Scientist: The target is a bacterial RyR domain-containing protein, possibly just one domain of it. The site is mostly helical, mixing acidic, basic and nonpolar side chains.

Target sequence: MNELDYVPCPVDTSQVALSSALDGLVEALAKNVHENWALGRMKEGWTWGPVRNDALKQHPCLVAYEQLPDSEKDYDRATAMETLKLITQLGFEIRPKS

Starting antibody Fv: VH: QVQLQESGPGLVKPSETLSLTCTVSGFSIGNQFFHWVRQAPGKGLEWLGVINYSGNANYNTPFTSRLTISVDTSKNQFSLKLSSVTAADTAVYYCARGFLRTAEHWGQGTLVTVSS VL: EIVLTQSPDFQSVTPKEKVTITCRASQSVYGELHWYQQKPDQSPKLLIKHANFLQSGIPSRFSGSGSGTDFTLTINSLEAEDAATYYCQQSNNDLLTFGQGTKLEIK

Backbone model:
């Protein structure tokens, strides 16, 4: 049980429905978030390892986005989804170019 | 890995309601979309509808008057009720899940036969 | 309603050949076009999403291309295990639709 006092309070976007036409954008953003993270890790000397090891700088997610477990992809997808929902709730419109 | 399992009666009489449940196991985060898809013997895939974890559903146009999809978050289950069935509703019924509206994980399917 | 028309309906193929399956949408779906494989007596399996994103565990001989209304699934150097029915599906709007399917069988 965590004894942390911090309680996250993200903006409530539960009423925002993104068009299904944006699903490909969500996936592309999620992939790019992962690729930038991996690039940063590798620049710091991290390599792939089956278990996260900070002393050896090894991480199991230093693979292509497509090779990530679904649970890891879903974190990146959730971040992208919530960002797009917030943008829409703040009064912006996102559409594919025609 | 996420797993889905369809359950319900394999035989339903004409004019009655076909009722199926899909049980989902595994952890998921963020928005989730749950589909019902069916396949009549020897035929192609037919999308029936989709529901998100908050209970908002969209149905294929021919089914809007007789199809209800619902979710029970306390049991990690979603369900299908198709009223006034006929022999044309005989099919294998699949449930499926994705973070987006693509069906990334599928159940094994259950055959439902509509017969007197 | 967005209608997806696949071509061909059926193709008899030889192992090691390159196979091309097309899907044409009745109106633009931009990049929201996905491909599924269904082997006999099995559930469908997602191969490619968003036109060209190959799914984990799917062999690299599978690829997808296209945008707008015209999409292609390519199998480079067909394997015997690829005998299946292939479906395209669009998610450009809330009325999701499948193509009619393309059956590949081994000669």

Colleague: All structures and outcomes here are computed, with none measured. Numbering is sequential along each chain. Binder residues carry VH or VL, and the rest are the target's. The parent is the best design so far.

Scientist: Trial 1 swaps VH isoleucine 29 to valine, VH phenylalanine 99 to serine and VL asparagine 92 to serine. The originals touch, respectively, Asp74; Asp74, Arg77 and Ala78; and Ser20. What happens?

Colleague: Predicted affinity falls, and no reliable pose emerges. Lost aromatic packing may contribute.

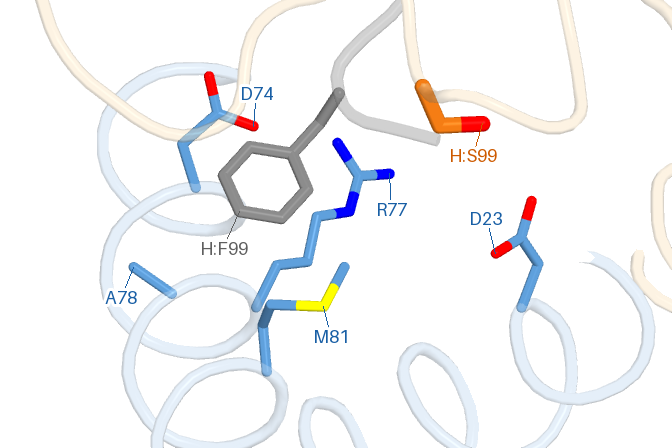
VH phenylalanine 99 (gray) to serine (orange), overlaid on the parent's pose, with target Asp74, Arg77 and Ala78 in blue. Each close-up shows one of several predicted models, with close polar atoms joined by dashes; the text counts only contacts that most of the models share.

Scientist: Trial 2 changes VH arginine 101 to tyrosine, VL tyrosine 30 to valine and VL lysine 49 to serine. The arginine pairs with Asp23, the lysine with Glu27, and VL Tyr30 rests against Pro96.

Colleague: The calculation strongly disfavors it, plausibly because both charge pairs disappear.

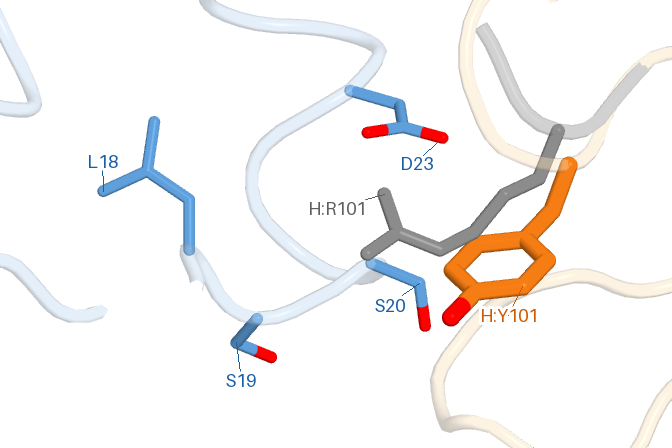
VH arginine 101 to tyrosine, overlaid near Ser20 and Asp23.

Scientist: Trial 3 takes VH asparagine 31 to glutamate and VL glutamate 32 to arginine. VH Asn31 grazes Met81 and Lys85; VL Glu32 hydrogen-bonds to the Gly24 backbone, close to negatively charged Asp23.

Colleague: Predicted affinity falls sharply. Arginine might complement Asp23, but its side chain cannot accept a hydrogen bond as glutamate's can.

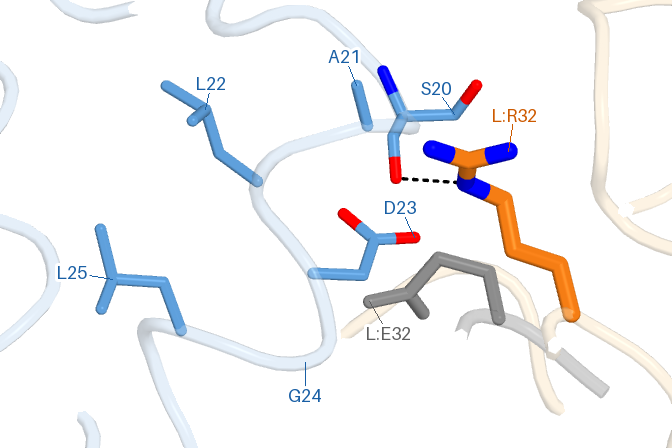
VL glutamate 32 to arginine, near Asp23 and Gly24.

Scientist: What about trial 4, VH isoleucine 29 to phenylalanine and VH glutamine 32 to arginine? The isoleucine lies against Asp74, which the glutamine only brushes.

Colleague: This is predicted to strengthen binding and becomes the parent. VH Arg32 forms a salt bridge with Asp74, though near positive Arg77, while VH Phe29 hardly reaches Asp74. The new bridge may outweigh two lost links, VH Glu104 with Arg77 and VH His105 with Asp70, but neither swap is isolated.

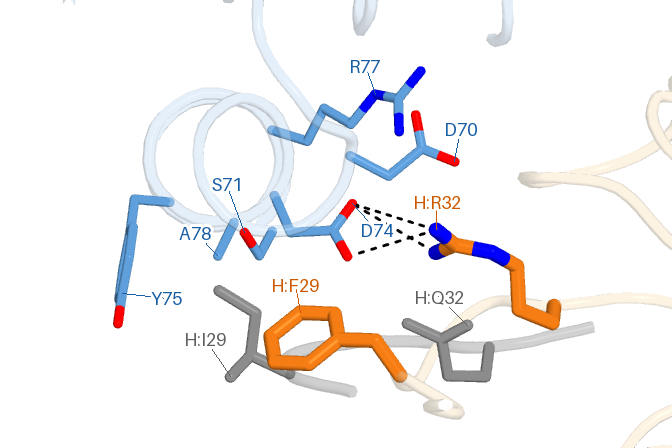
VH glutamine 32 to arginine and isoleucine 29 to phenylalanine, near Asp74 and Arg77.

Scientist: Trial 5, all in VL, swaps tyrosine 30 to phenylalanine, leucine 54 to arginine and leucine 96 to tyrosine. The first contacts Pro96, the second skims Glu66, and the third has no lasting contact.

Colleague: They are predicted to be tolerated, with little change, so the parent stays. VL Phe30 still meets Pro96, suggesting the hydroxyl is dispensable. The other two contribute little contact, while the VH CDR3 loop trades some contacts for others.

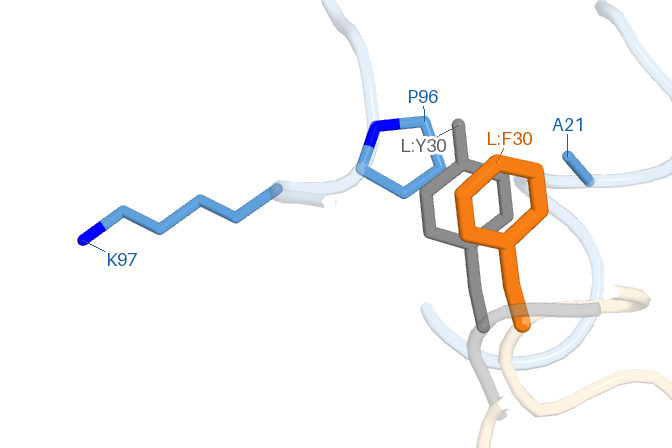
VL tyrosine 30 to phenylalanine, near Pro96.

Scientist: Trial 6 pairs VL tyrosine 30 to phenylalanine, at Pro96, with VL asparagine 92 to phenylalanine, whose backbone bonds to Ser20.

Colleague: That is computed to be very unfavorable. Given trial 5, I suspect the bulk of VL Phe92 in this parent, though there is no dependable structure to check.

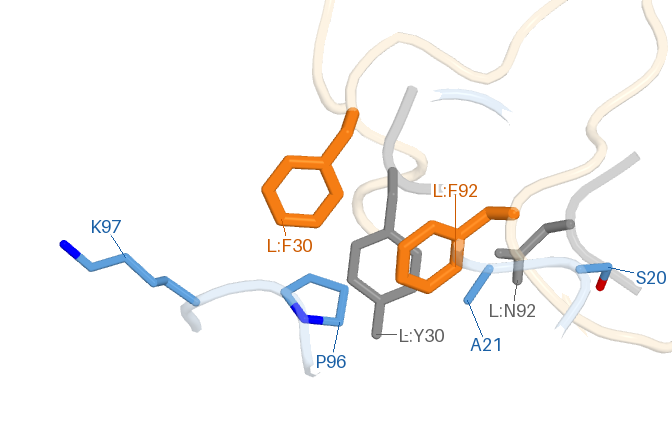
VL tyrosine 30 and asparagine 92, each to phenylalanine, near Pro96 and Ser20.

Scientist: Trial 7 combines VL glutamate 32 to arginine, at Gly24, with VL serine 56 to tyrosine. The serine grazes Glu66 and Gln67.

Colleague: It is predicted to weaken binding greatly. The swap shared with trial 3 suggests that the Gly24 hydrogen bond matters more than relieving repulsion from Asp23.

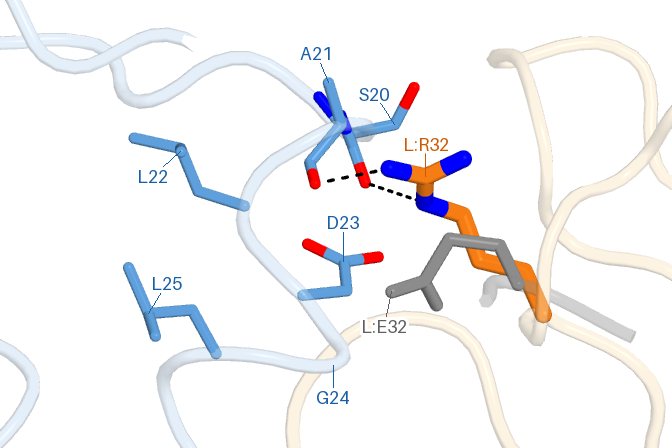
VL glutamate 32 to arginine, beside Ala21, Asp23 and Gly24.

Scientist: Trial 8 makes VH phenylalanine 29 to valine, VH arginine 101 to isoleucine and VL asparagine 92 to serine. These currently brush Asp74, pair with Asp23 and bond to Ser20, respectively.

Colleague: Predicted affinity falls steeply. One likely cost is that isoleucine offers Asp23 no charge.

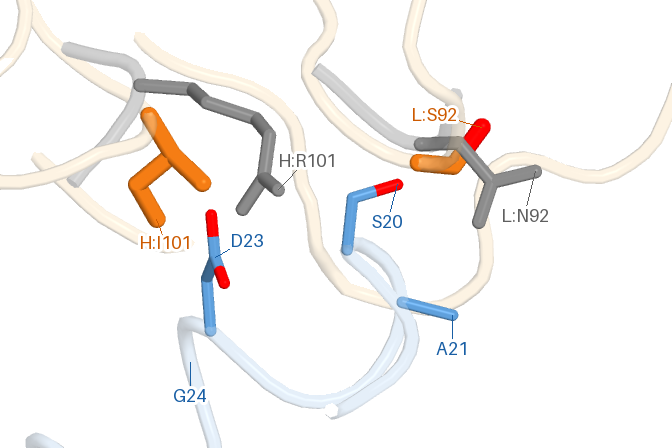
VH arginine 101 to isoleucine and VL asparagine 92 to serine, overlaid near Ser20 and Asp23.

Scientist: Trial 9 swaps VH arginine 32 to asparagine, VH glutamate 104 to glutamine, VL lysine 49 to arginine and VL asparagine 93 to glutamine. In order, the originals pair with Asp74, sit near Asp70, pair with Glu27 and bond through the backbone to Ser20.

Colleague: The set is heavily disfavored by the calculation. Losing the Asp74 bridge may outweigh any eased repulsion at Asp70.

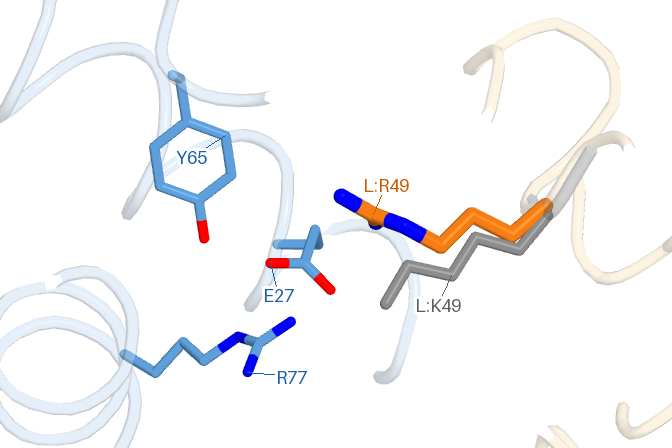
VL lysine 49 to arginine, overlaid near Glu27 and Arg77.

Scientist: Trial 10 changes VH phenylalanine 99 to isoleucine, VH leucine 100 to arginine, VL leucine 54 to tyrosine and VL asparagine 92 to isoleucine. Both VH residues press against Val26 and Met81 in this parent; the VL pair border Glu66 and Ser20.

Colleague: This is predicted to be severely damaging, perhaps because it puts a charge on a nonpolar patch.

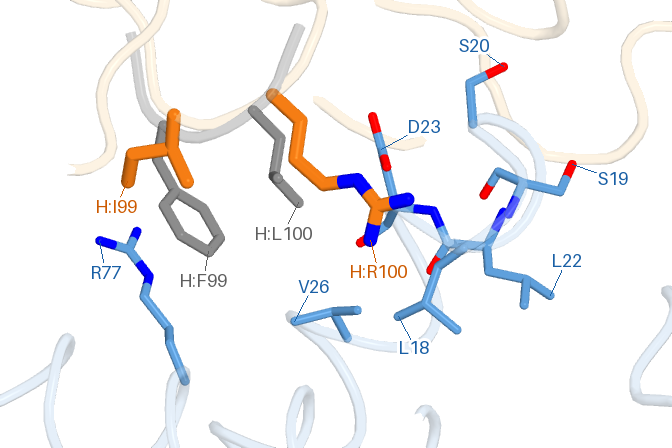
VH leucine 100 to arginine and phenylalanine 99 to isoleucine, overlaid near Asp23 and Val26.

Scientist: And trial 11, VH phenylalanine 29 to tryptophan with VH phenylalanine 99 to leucine? The first ring skims Asp74; the second covers Val26, Arg77 and Met81.

Colleague: The calculation disfavors it by a wide margin. Leucine may underfill the patch, or tryptophan may crowd its neighbors.

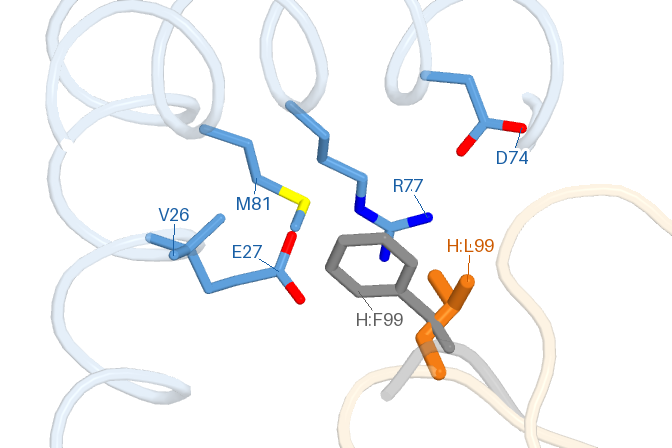
VH phenylalanine 99 to leucine, overlaid near Val26, Arg77 and Met81.

Scientist: Trial 12 takes VH phenylalanine 99 to aspartate, on that same patch, and VL glutamate 32 to tyrosine, at Gly24.

Colleague: Together they are computed to be highly unfavorable. Both nonpolar packing and the hydrogen bond probably suffer.

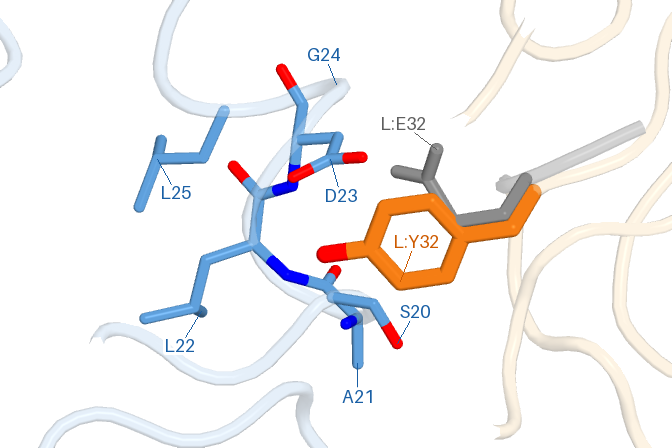
VL glutamate 32 to tyrosine, overlaid near Asp23 and Gly24.

Scientist: Trial 13 swaps VH phenylalanine 29 to tyrosine beside Asp74, VH arginine 101 to serine at Asp23, and VL histidine 50 to phenylalanine. The histidine lies along Asp23, Gly24 and Glu27.

Colleague: Predicted affinity falls far below the parent's. This acidic stretch loses a charged partner and a polar one, which could explain it.

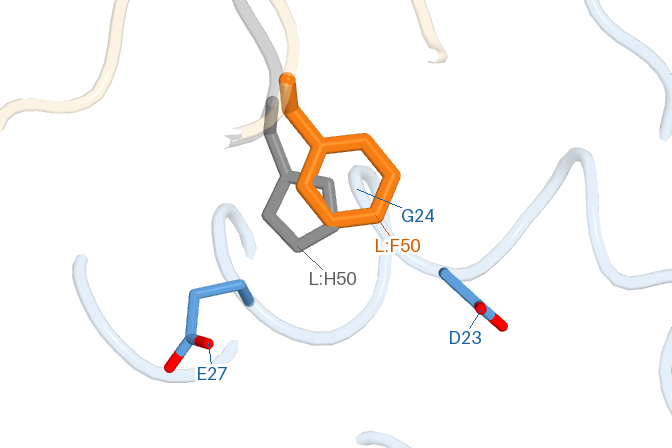
VL histidine 50 to phenylalanine, overlaid near Asp23, Gly24 and Glu27.

Scientist: Trial 14 has VH arginine 101 to glutamate, at Asp23, and VL phenylalanine 53 to tyrosine, against Glu27 and Ala28.

Colleague: The pair is predicted to be very damaging. Attraction to Asp23 presumably becomes repulsion.

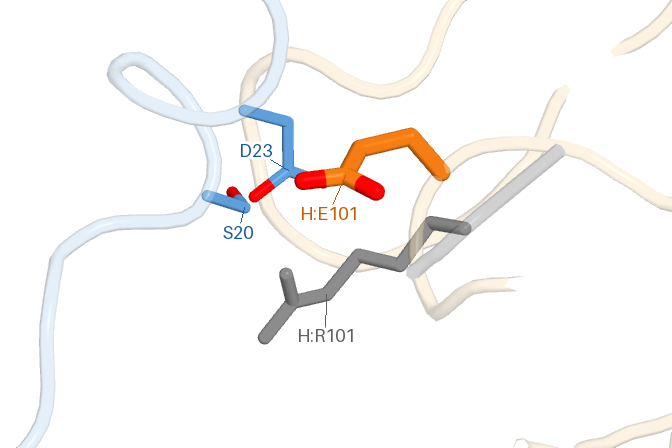
VH arginine 101 to glutamate, overlaid near Ser20 and Asp23.

Scientist: Trial 15 changes VH leucine 100 to phenylalanine and VL lysine 49 to arginine. The leucine touches Asp23, Val26 and Met81; the lysine pairs with Glu27.

Colleague: Though they preserve side-chain character, these swaps are predicted to weaken binding markedly. Space may be tight at either position.

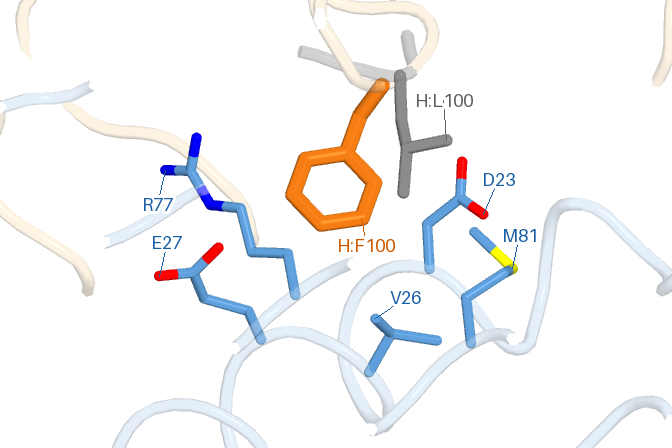
VH leucine 100 to phenylalanine, near Asp23, Val26 and Met81.

Scientist: Trial 16 swaps VH serine 54 to lysine and, in VL, tyrosine 30 to phenylalanine, glycine 31 to isoleucine and phenylalanine 53 to serine. VH Ser54 and VL Gly31 lack stable contacts; VL Tyr30 meets Pro96, and VL Phe53 meets Glu27 and Ala28.

Colleague: The calculation favors it, making it the parent. VL Ile31 settles against Gly24, VL Phe30 keeps Pro96, VH Lys54 grazes Ser14, and VL Ser53 loses contact. Isoleucine may fill the space over Gly24, which has no side chain, but the credit cannot be separated.

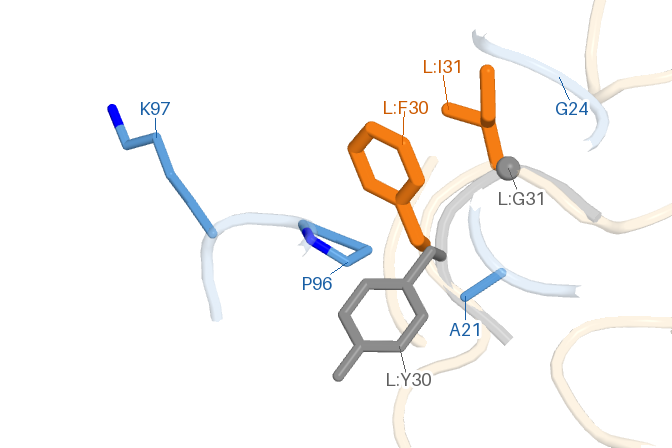
VL tyrosine 30 to phenylalanine and glycine 31 to isoleucine, near Pro96 and Gly24.

Scientist: Trial 17 makes VH threonine 102 to valine, VL serine 53 to phenylalanine and VL asparagine 92 to phenylalanine. Only the asparagine holds steady contacts, with Ser20 and Ala21.

Colleague: Predicted affinity rises, and all three are kept. VL Phe53 regains Glu27 and Ala28, while VH Val102 makes no lasting contact. VL Phe92 retains both partners and adds a hydrogen bond between its backbone and that of Ala21. Both swaps from trial 6 are now present, so their effect seems to depend on the surrounding sequence; the contacts do not explain how.

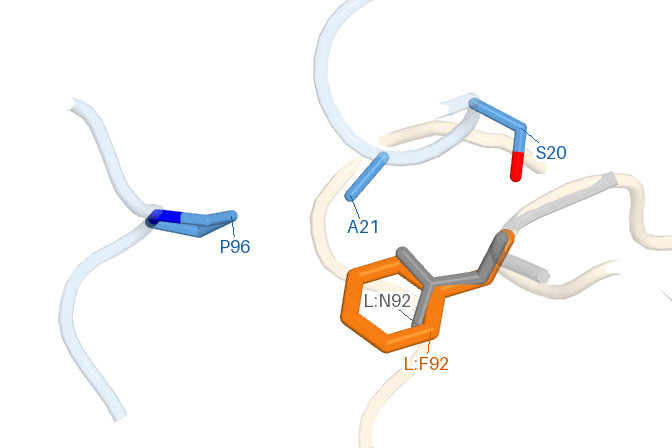
VL asparagine 92 to phenylalanine, near Ser20 and Ala21.

Scientist: Which design is best overall?

Colleague: That one, built through trials 4, 16 and 17. It is computed to be far more favorable than the start, with moderate confidence in its interface.

Its sequence: VH: QVQLQESGPGLVKPSETLSLTCTVSGFSFGNRFFHWVRQAPGKGLEWLGVINYKGNANYNTPFTSRLTISVDTSKNQFSLKLSSVTAADTAVYYCARGFLRVAEHWGQGTLVTVSS VL: EIVLTQSPDFQSVTPKEKVTITCRASQSVFIELHWYQQKPDQSPKLLIKHANFLQSGIPSRFSGSGSGTDFTLTINSLEAEDAATYYCQQSFNDLLTFGQGTKLEIK

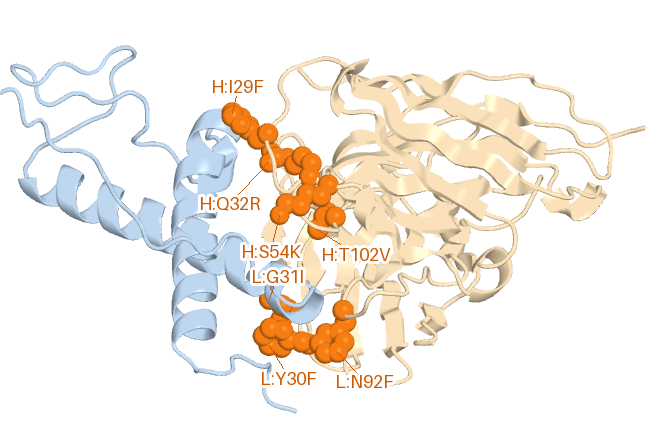
The final complex, with the target pale blue, the binder pale orange and side chains differing from the start as orange spheres.

Scientist: So what does this target want?

Colleague: The predictions favor positive partners for its acids: VH Arg101 at Asp23, VH Arg32 at Asp74 and VL Lys49 at Glu27. They favor nonpolar VH Phe99 and VH Leu100 over Val26 and Met81. Around Gly24, they favor a hydrogen-bond acceptor in VL Glu32, with packing from VL Ile31 and VL His50. Aromatic rings at VL 30, 53 and 92 complete the best design, and the VL CDR3 backbone holds Ser20.

Because swaps always come in groups, each preference is an inference. Still, the predictions argue against removing the charge of VH Arg101, putting arginine or tyrosine at VL 32, shrinking VH Phe99, or enlarging or charging VH Leu100.